Engineer: What surface does this binder cover on the siderophore-interacting protein from Longimycelium tulufanense?

The target is: MKGRPVRVDHQRFTALYHDTYRTVHAYVYRRLPPDDVADVVAETYLAAWRRLDTVPVADPVPWLLATARNLVMTAWRTRRHRTALTVALAELTPVATEPDVAERLAVFHAVARLSAADRDLLLASAWDGLSTGQIAAVLGCSYNAAAMRLHRARTRLADALQTVTVEGVTP

The starting minibinder is: NKEEKKKKKKELEDAETEARQGLNIVIEAIKITDDKKLRKKLEKAKKALEDLLDKIAKKLKELE

Structure prediction before any mutation:
């Protein structure tokens, strides 16, 4: 085993942080409320410091996002926030008089009922703008496996939305 | 009181996070659907999420 000088590790970690912070922060910001973002970003970089030898030198972003994703998934499992949007809608827009409110709520509920994994994949594609190859790197799986998982997430979303269409449509 | 304000702020921030996620997923669904009636419903949902986000932002500013 060959020891590295502590100063070299600090210089490499500092460069890593500077080069990747905006990407990691944006990923977490899109998934968690503001109060939780800083802690998860900090925990991501703490993990990177502890395992610096395992972080790829040439392309560290997938490793960092995989780490952040695990922390986000843990945060989502420990929180019951599927009702926050419904409560806010009821309090801020008492729209019981609008004829299409039930249809709008059904779309919101279809999106809110997505599994954590499906939500992450759809956000990764739709909002983060990650390619299938980048998603595969984050998930630690083959390109074909990532493509299949993304396709399944999109299919489950479409099926949920088709239910909304059938209930609310008379040709 | 101060503790009720903090709880309300956190609830609104949770709702804002959910609404932004929903908005971006709905925008993508609009792009990929070929069902015109579903697209119209999605456009209405998009507008409703945008309006809700504006109201949440105003309420959060009031609680500062």
């Amino acid at each position: 085993m060959k020891g590295r000088p502590v100063r070299v590790d600090h210089q490499r970690f500092t460069a890593l942080y500077h080069d990747t912070y905006r990407t990691v922060h944006a990923y977490v910001y899109r998934r968690l409320p503001p109060d939780d973002v800083a802690d998860v970003v900090a925990e991501t970089y703490l993990a990177a410091w502890r395992r610096l030898d395992t972080v790829p030198v040439a392309d560290p972003v997938p490793w960092l996002l995989a780490t952040a994703r695990n922390l986000v998934m843990t945060a989502w499992r420990t929180r019951r926030h599927r009702t926050a949007l419904t409560v806010a809608l009821a309090e801020l827009t008492p729209v019981a008089t609008e004829p299409d409110v039930a249809e709008r709520l059904a779309v919101f509920h279809a999106v809110a009922r997505l599994s954590a994994a499906d939500r992450d994949l759809l956000l990764a594609s739709a909002w983060d703008g990650l390619s299938t190859g980048q998603i595969a790197a984050v998930l630690g799986c083959s390109y074909n496996a990532a493509a299949m998982r993304l396709h399944r997430a999109r299919t489950r979303l479409a099926d949920a939305l088709q239910t909304v269409t059938v209930e609310g449509v008379t040709p | 009181n101060k503790e009720e304000k903090k709880k309300k702020k956190k609830e609104l921030e949770d709702a804002e996070t959910e609404a932004r996620q929903g908005l971006n997923i709905v925008i993508e669904a609009i792009k990929i659907t070929d069902d015109k009636k579903l697209r119209k419903k999605l456009e209405k949902a998009k507008k409703a999420l945008e309006d809700l986000l504006d109201k949440i932002a105003k309420k959060l500013k009031e609680l500062e």

Analyst: A mostly helical surface, where leucines and valines lie among charged residues. The binder's first helix reaches target Pro34, Leu123 and Trp127, and its second covers Leu92, Val107 and Phe108. All structures and outcomes here are model predictions, so experiments could disagree.

Engineer: Is binding lost with R20F/E28R in the binder?

Analyst: Yes, predicted binding declines sharply, and no reliable pose emerges. In the starting binder, Arg20 rests on target Trp127 and Glu28 forms a salt bridge with target Arg154. Arginine facing arginine could repel, but either mutation may be responsible.

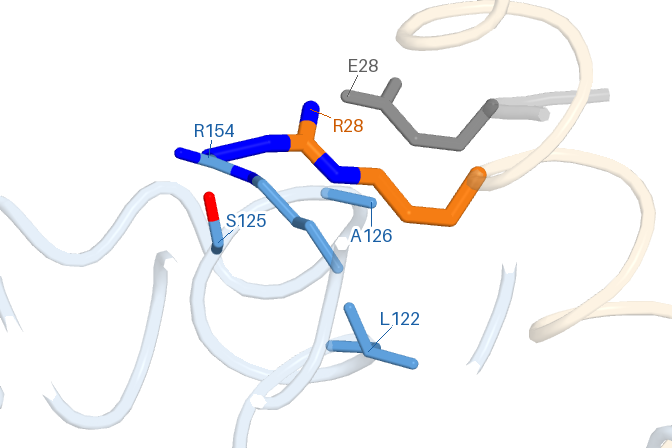
E28R near target Ala126 and Arg154, with the old side chain gray, the new one orange and target residues blue. Dashes in these pictures mark polar contacts in a single prediction; the description keeps to bonds found in a majority of the models.

Engineer: True or false: Q21I would favor binding over the starting design.

Analyst: True, as modelled. Gln21, on the first helix, hydrogen-bonds to the backbone of target Arg30 and Arg31. Isoleucine gives that up and packs against Arg31, Arg119 and Leu123, whose hydrocarbon portions probably suit it. Binder Glu18 also gains a salt bridge to Arg119. This becomes the best design so far.

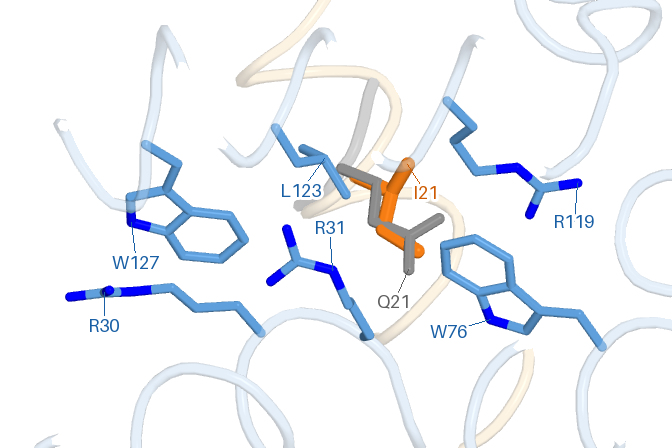
Q21I among target Arg30, Arg31, Arg119 and Leu123.

Engineer: Should A45W go into the affinity-maturation round?

Analyst: No, it seems to undermine predicted binding. Ala45, on the second helix, sits against target Val107. Tryptophan also reaches Glu103 and Val164, but may be too bulky for a close fit.

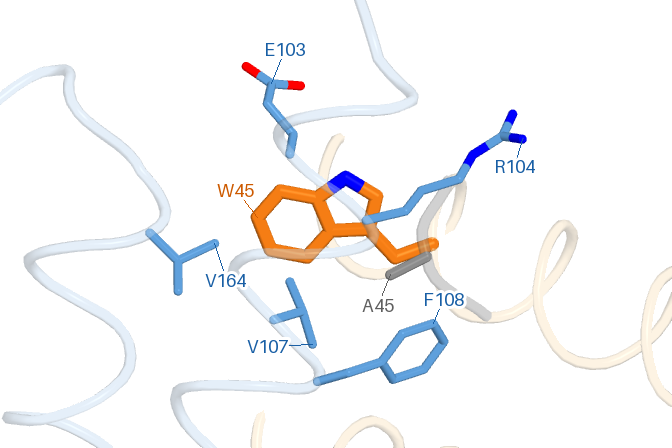
A45W near target Glu103, Val107 and Val164.

Engineer: Is binding lost with L38I/A48R?

Analyst: Yes, the predicted loss is large, with no dependable pose. Binder Leu38 normally lies on target Leu161, while Ala48 grazes Arg104 and Phe108. Altered branching at 38 or positive charge near Arg104 could each interfere.

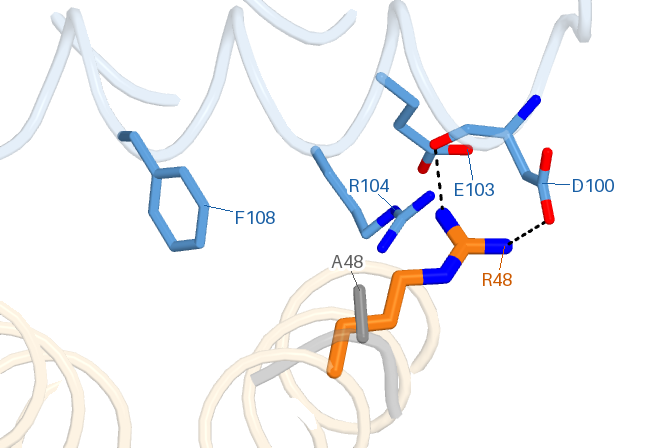
A48R near target Arg104 and Phe108.

Engineer: True or false: I32N would favor binding over the best design so far.

Analyst: False; predicted binding is essentially unaffected. Both side chains lean on target Arg154, so this spot apparently tolerates polarity. Ile32 stays.

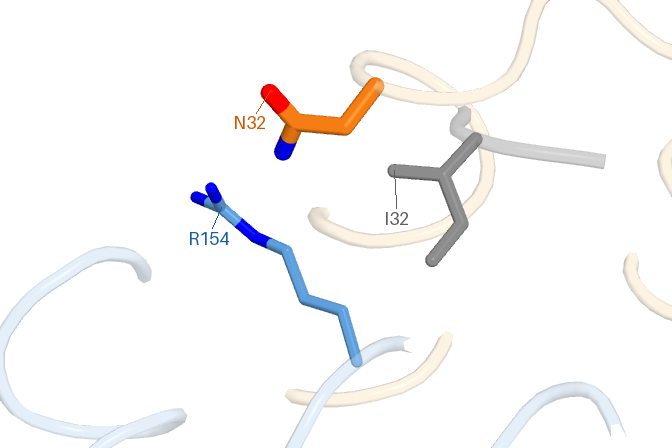
I32N beside target Arg154.

Engineer: Should E18A go into affinity maturation?

Analyst: No, it is predicted to undermine binding severely. Binder Glu18 hydrogen-bonds to target His81 and pairs with Arg119. Alanine touches His81 and Leu85 but can make neither polar interaction, which likely explains the drop.

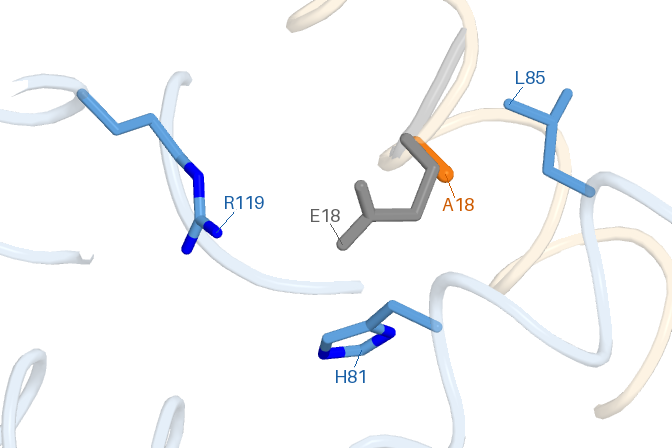
E18A near target His81, Leu85 and Arg119.

Engineer: Is binding lost with E18H?

Analyst: Yes, modelled binding falls steeply, and the binder has no convincing placement. Histidine can hydrogen-bond but lacks the negative charge to pair with target Arg119. Both replacements suggest that the carboxylate matters, and Glu18 stays.

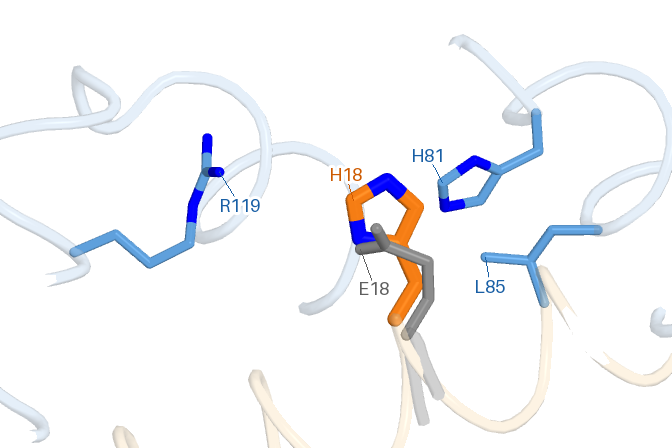
E18H near target His81, Leu85 and Arg119.

Engineer: True or false: K10R would favor binding.

Analyst: False; the prediction hardly moves. Binder Lys10 only brushes target Asp35, and arginine finds no lasting partner. Lysine is kept at this apparently peripheral position.

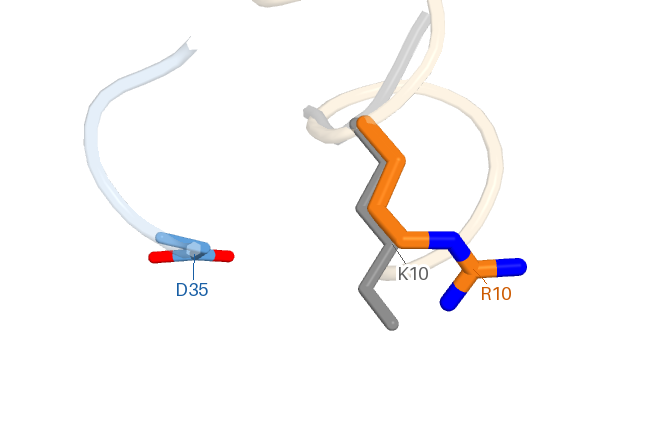
K10R near target Asp35.

Engineer: Should L12E/I25Y go into affinity maturation?

Analyst: No, predicted binding suffers badly, leaving no trustworthy pose. Binder Leu12 scarcely meets target Leu92, whereas Ile25 nestles among Val111, Leu114, Leu122 and Leu157. Tyrosine might overfill that hydrophobic pocket, though the new charge at 12 could also contribute.

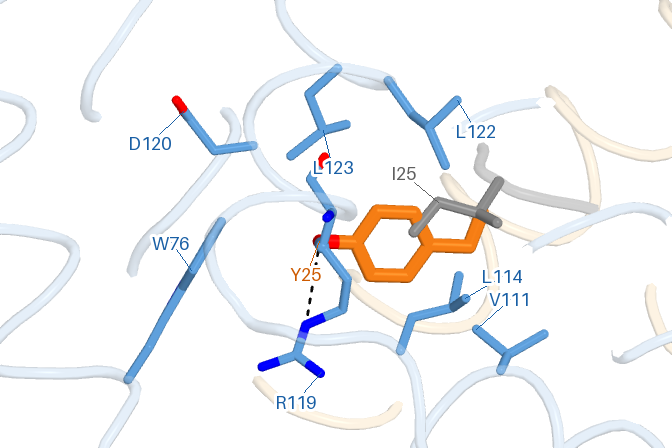
I25Y among target Val111, Leu114, Arg119 and Leu122.

Engineer: Is binding lost with I21R?

Analyst: Yes, heavily in the prediction, and the pose becomes uncertain. Binder Ile21 lies against target Arg31, Arg119 and Leu123. Arginine would bring positive charge between two others, plausibly a poor substitute for nonpolar packing.

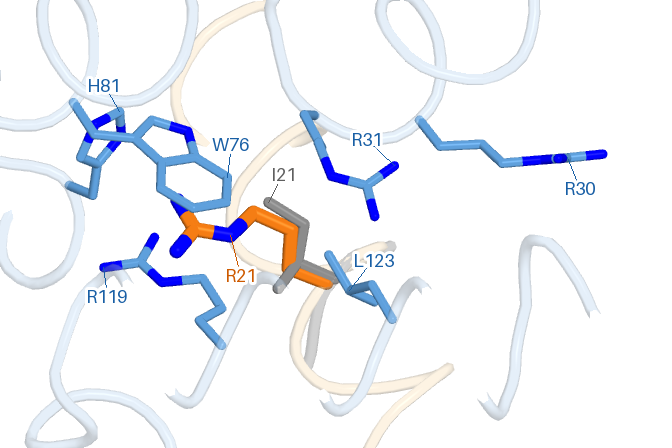
I21R laid onto the earlier design's pose, near target Arg31, Arg119 and Leu123.

Engineer: True or false: K44E would favor binding.

Analyst: False; computed binding is about the same. Binder Lys44 has a salt bridge to target Asp100, while glutamate merely skims Arg104. That bridge seems dispensable, although Lys44 is retained.

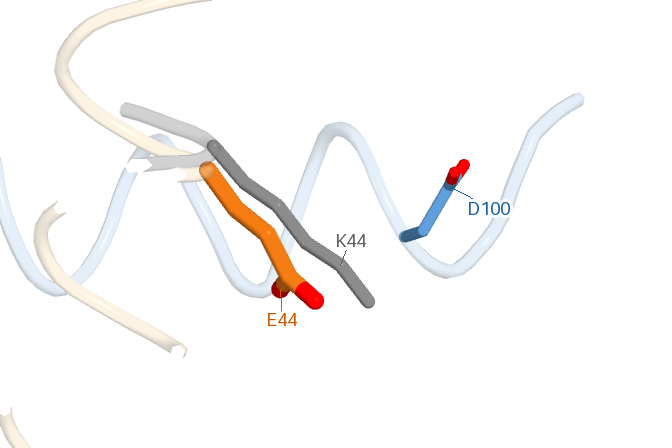
K44E near target Asp100.

Engineer: Should A29F go into affinity maturation?

Analyst: No, it is expected to weaken binding. Binder Ala29 lightly touches target Leu157 and Leu161. Phenylalanine presses on Arg154, Leu157 and Ala158, but binder Ile25 loses Val111, Leu114 and Leu157. The ring may lever its neighbor out of the pocket.

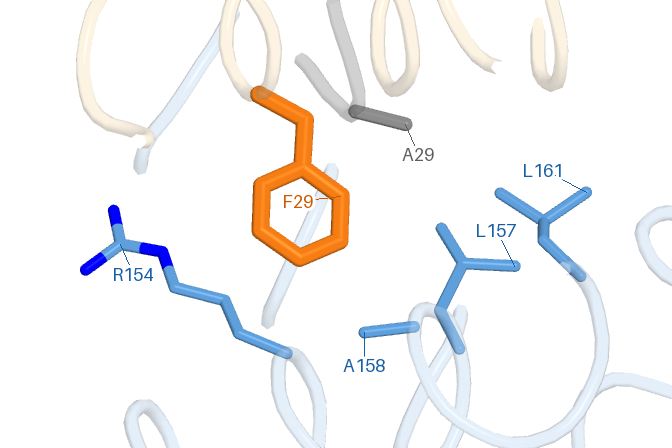
A29F near target Arg154, Leu157, Ala158 and Leu161.

Engineer: Is binding lost with A48S?

Analyst: No, a gain is predicted, making this the best design so far. Alanine grazes target Arg104 and Phe108, and serine has no persistent contact. Binder Ala29 settles onto Leu157, but it also does so with K44E, so the contacts leave the gain unexplained.

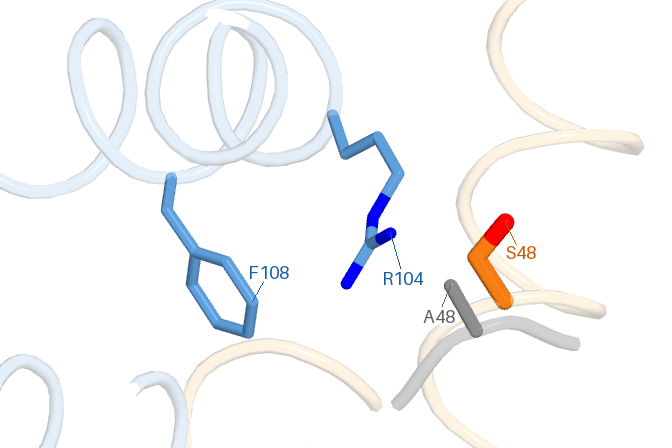
A48S near target Arg104 and Phe108.

Engineer: True or false: K55Q would favor binding over the best design so far.

Analyst: False; the prediction is weaker binding. Lys55, on the second helix, lies against target Leu92, perhaps using its long hydrocarbon stem. Glutamine only brushes Thr93 and Arg104, and binder Lys8 loses its salt bridge to Glu91. Lys55 stays.

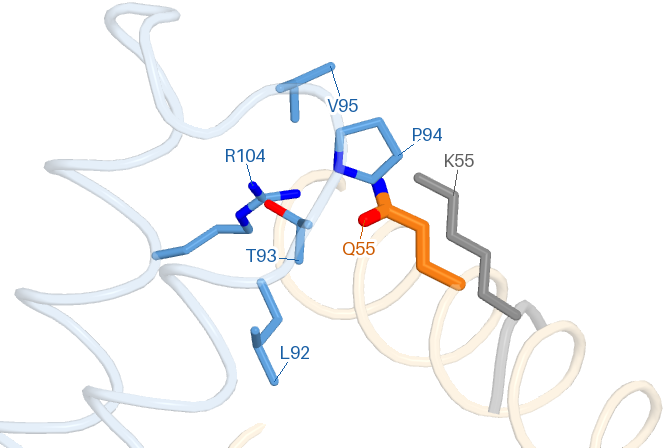
K55Q near target Leu92, Thr93 and Arg104.

Engineer: Should K8E go into affinity maturation?

Analyst: It's optional, as predicted binding seems unaffected. The bridge to target Glu91 disappears and glutamate makes no stable contact, while binder Ser48 gains a hydrogen bond to Arg104. Losing that bridge therefore seems unlikely to explain K55Q. Lys8 remains.

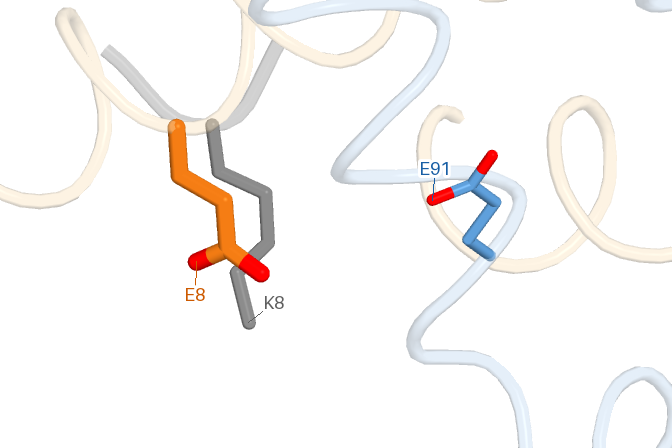
K8E near target Glu91.

Engineer: Is binding lost with D14A/G22V?

Analyst: No, modelled binding improves, and both carry into the best design so far. Binder position 14 stays in light contact with target Pro33 and Ala84, adding His81. Gly22 has no consistent partner, whereas valine packs against Leu85 and Val111. Filling that gap could help, and alanine favors helices, but their contributions can't be separated.

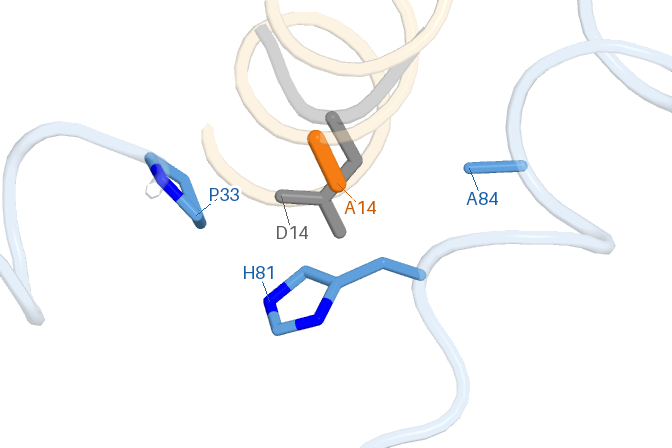
D14A near target Pro33, His81 and Ala84.

Engineer: True or false: A19T would favor binding.

Analyst: False; little change is predicted. Binder Ala19 skims target Leu85, while threonine rests on Phe108. Binder Leu38 gains Val164 and Thr165, but Ile25 loses Leu114, and such shifts may cancel. Ala19 stays.

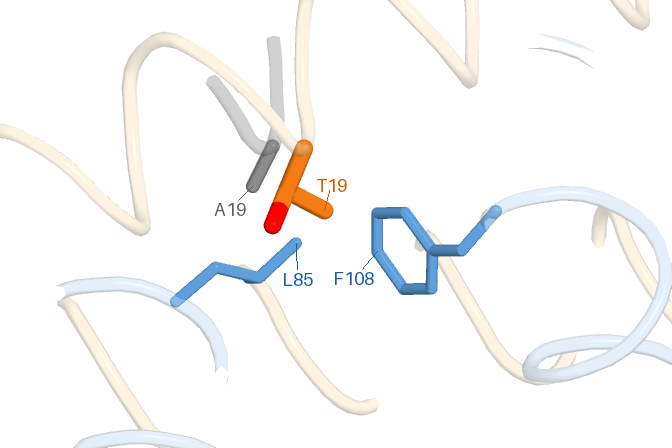
A19T near target Leu85 and Phe108.

Engineer: Should V22A/K55G go into affinity maturation?

Analyst: No, it is predicted to undermine binding greatly. Alanine at 22 gives up target Leu85 and hardly reaches Val111. Glycine at 55 loses both the packing on Leu92 and a hydrogen bond to its backbone, and may loosen the helix. Either could account for the decline.

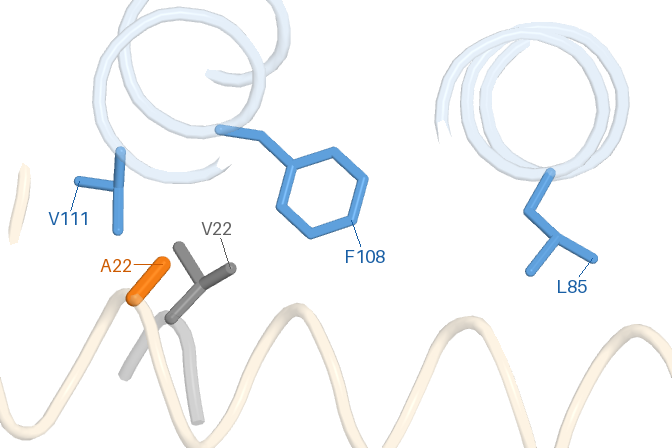
V22A near target Leu85, Phe108 and Val111.

Engineer: Which design comes out best overall?

Analyst: The one carrying D14A/Q21I/G22V/A48S. It is predicted to bind far better than the start, with a confidently modelled interface.

Its sequence is: NKEEKKKKKKELEAAETEARIVLNIVIEAIKITDDKKLRKKLEKAKKSLEDLLDKIAKKLKELE

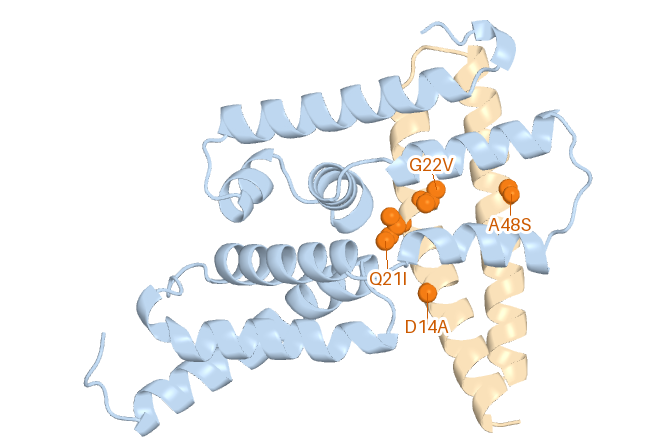
The final complex, with the target pale blue, the binder pale orange and side chains that differ from the start as orange spheres.

Engineer: What does this target want from a binder?

Analyst: The predictions favor a central run of branched hydrophobic side chains on the first helix: Ile21 against target Arg31, Arg119 and Leu123, Val22 against Leu85 and Val111, and Ile25 in the leucine-rich pocket. The evidence is direct for 21, while 22 and 25 change only in paired mutations. Binder Glu18 supplies negative charge to target Arg119, and Lys55 holds on to Leu92.

Small residues are preferred at binder positions 29 and 45, and serine at 48, while 8, 10, 19, 32 and 44 look tolerant. The predictions argue against aromatic bulk at 29 or 45, arginine at 21, removing the acid at 18 and shortening Lys55. Arginine at 28 or 48, near the target's own arginines, is also suspect, though neither appears alone.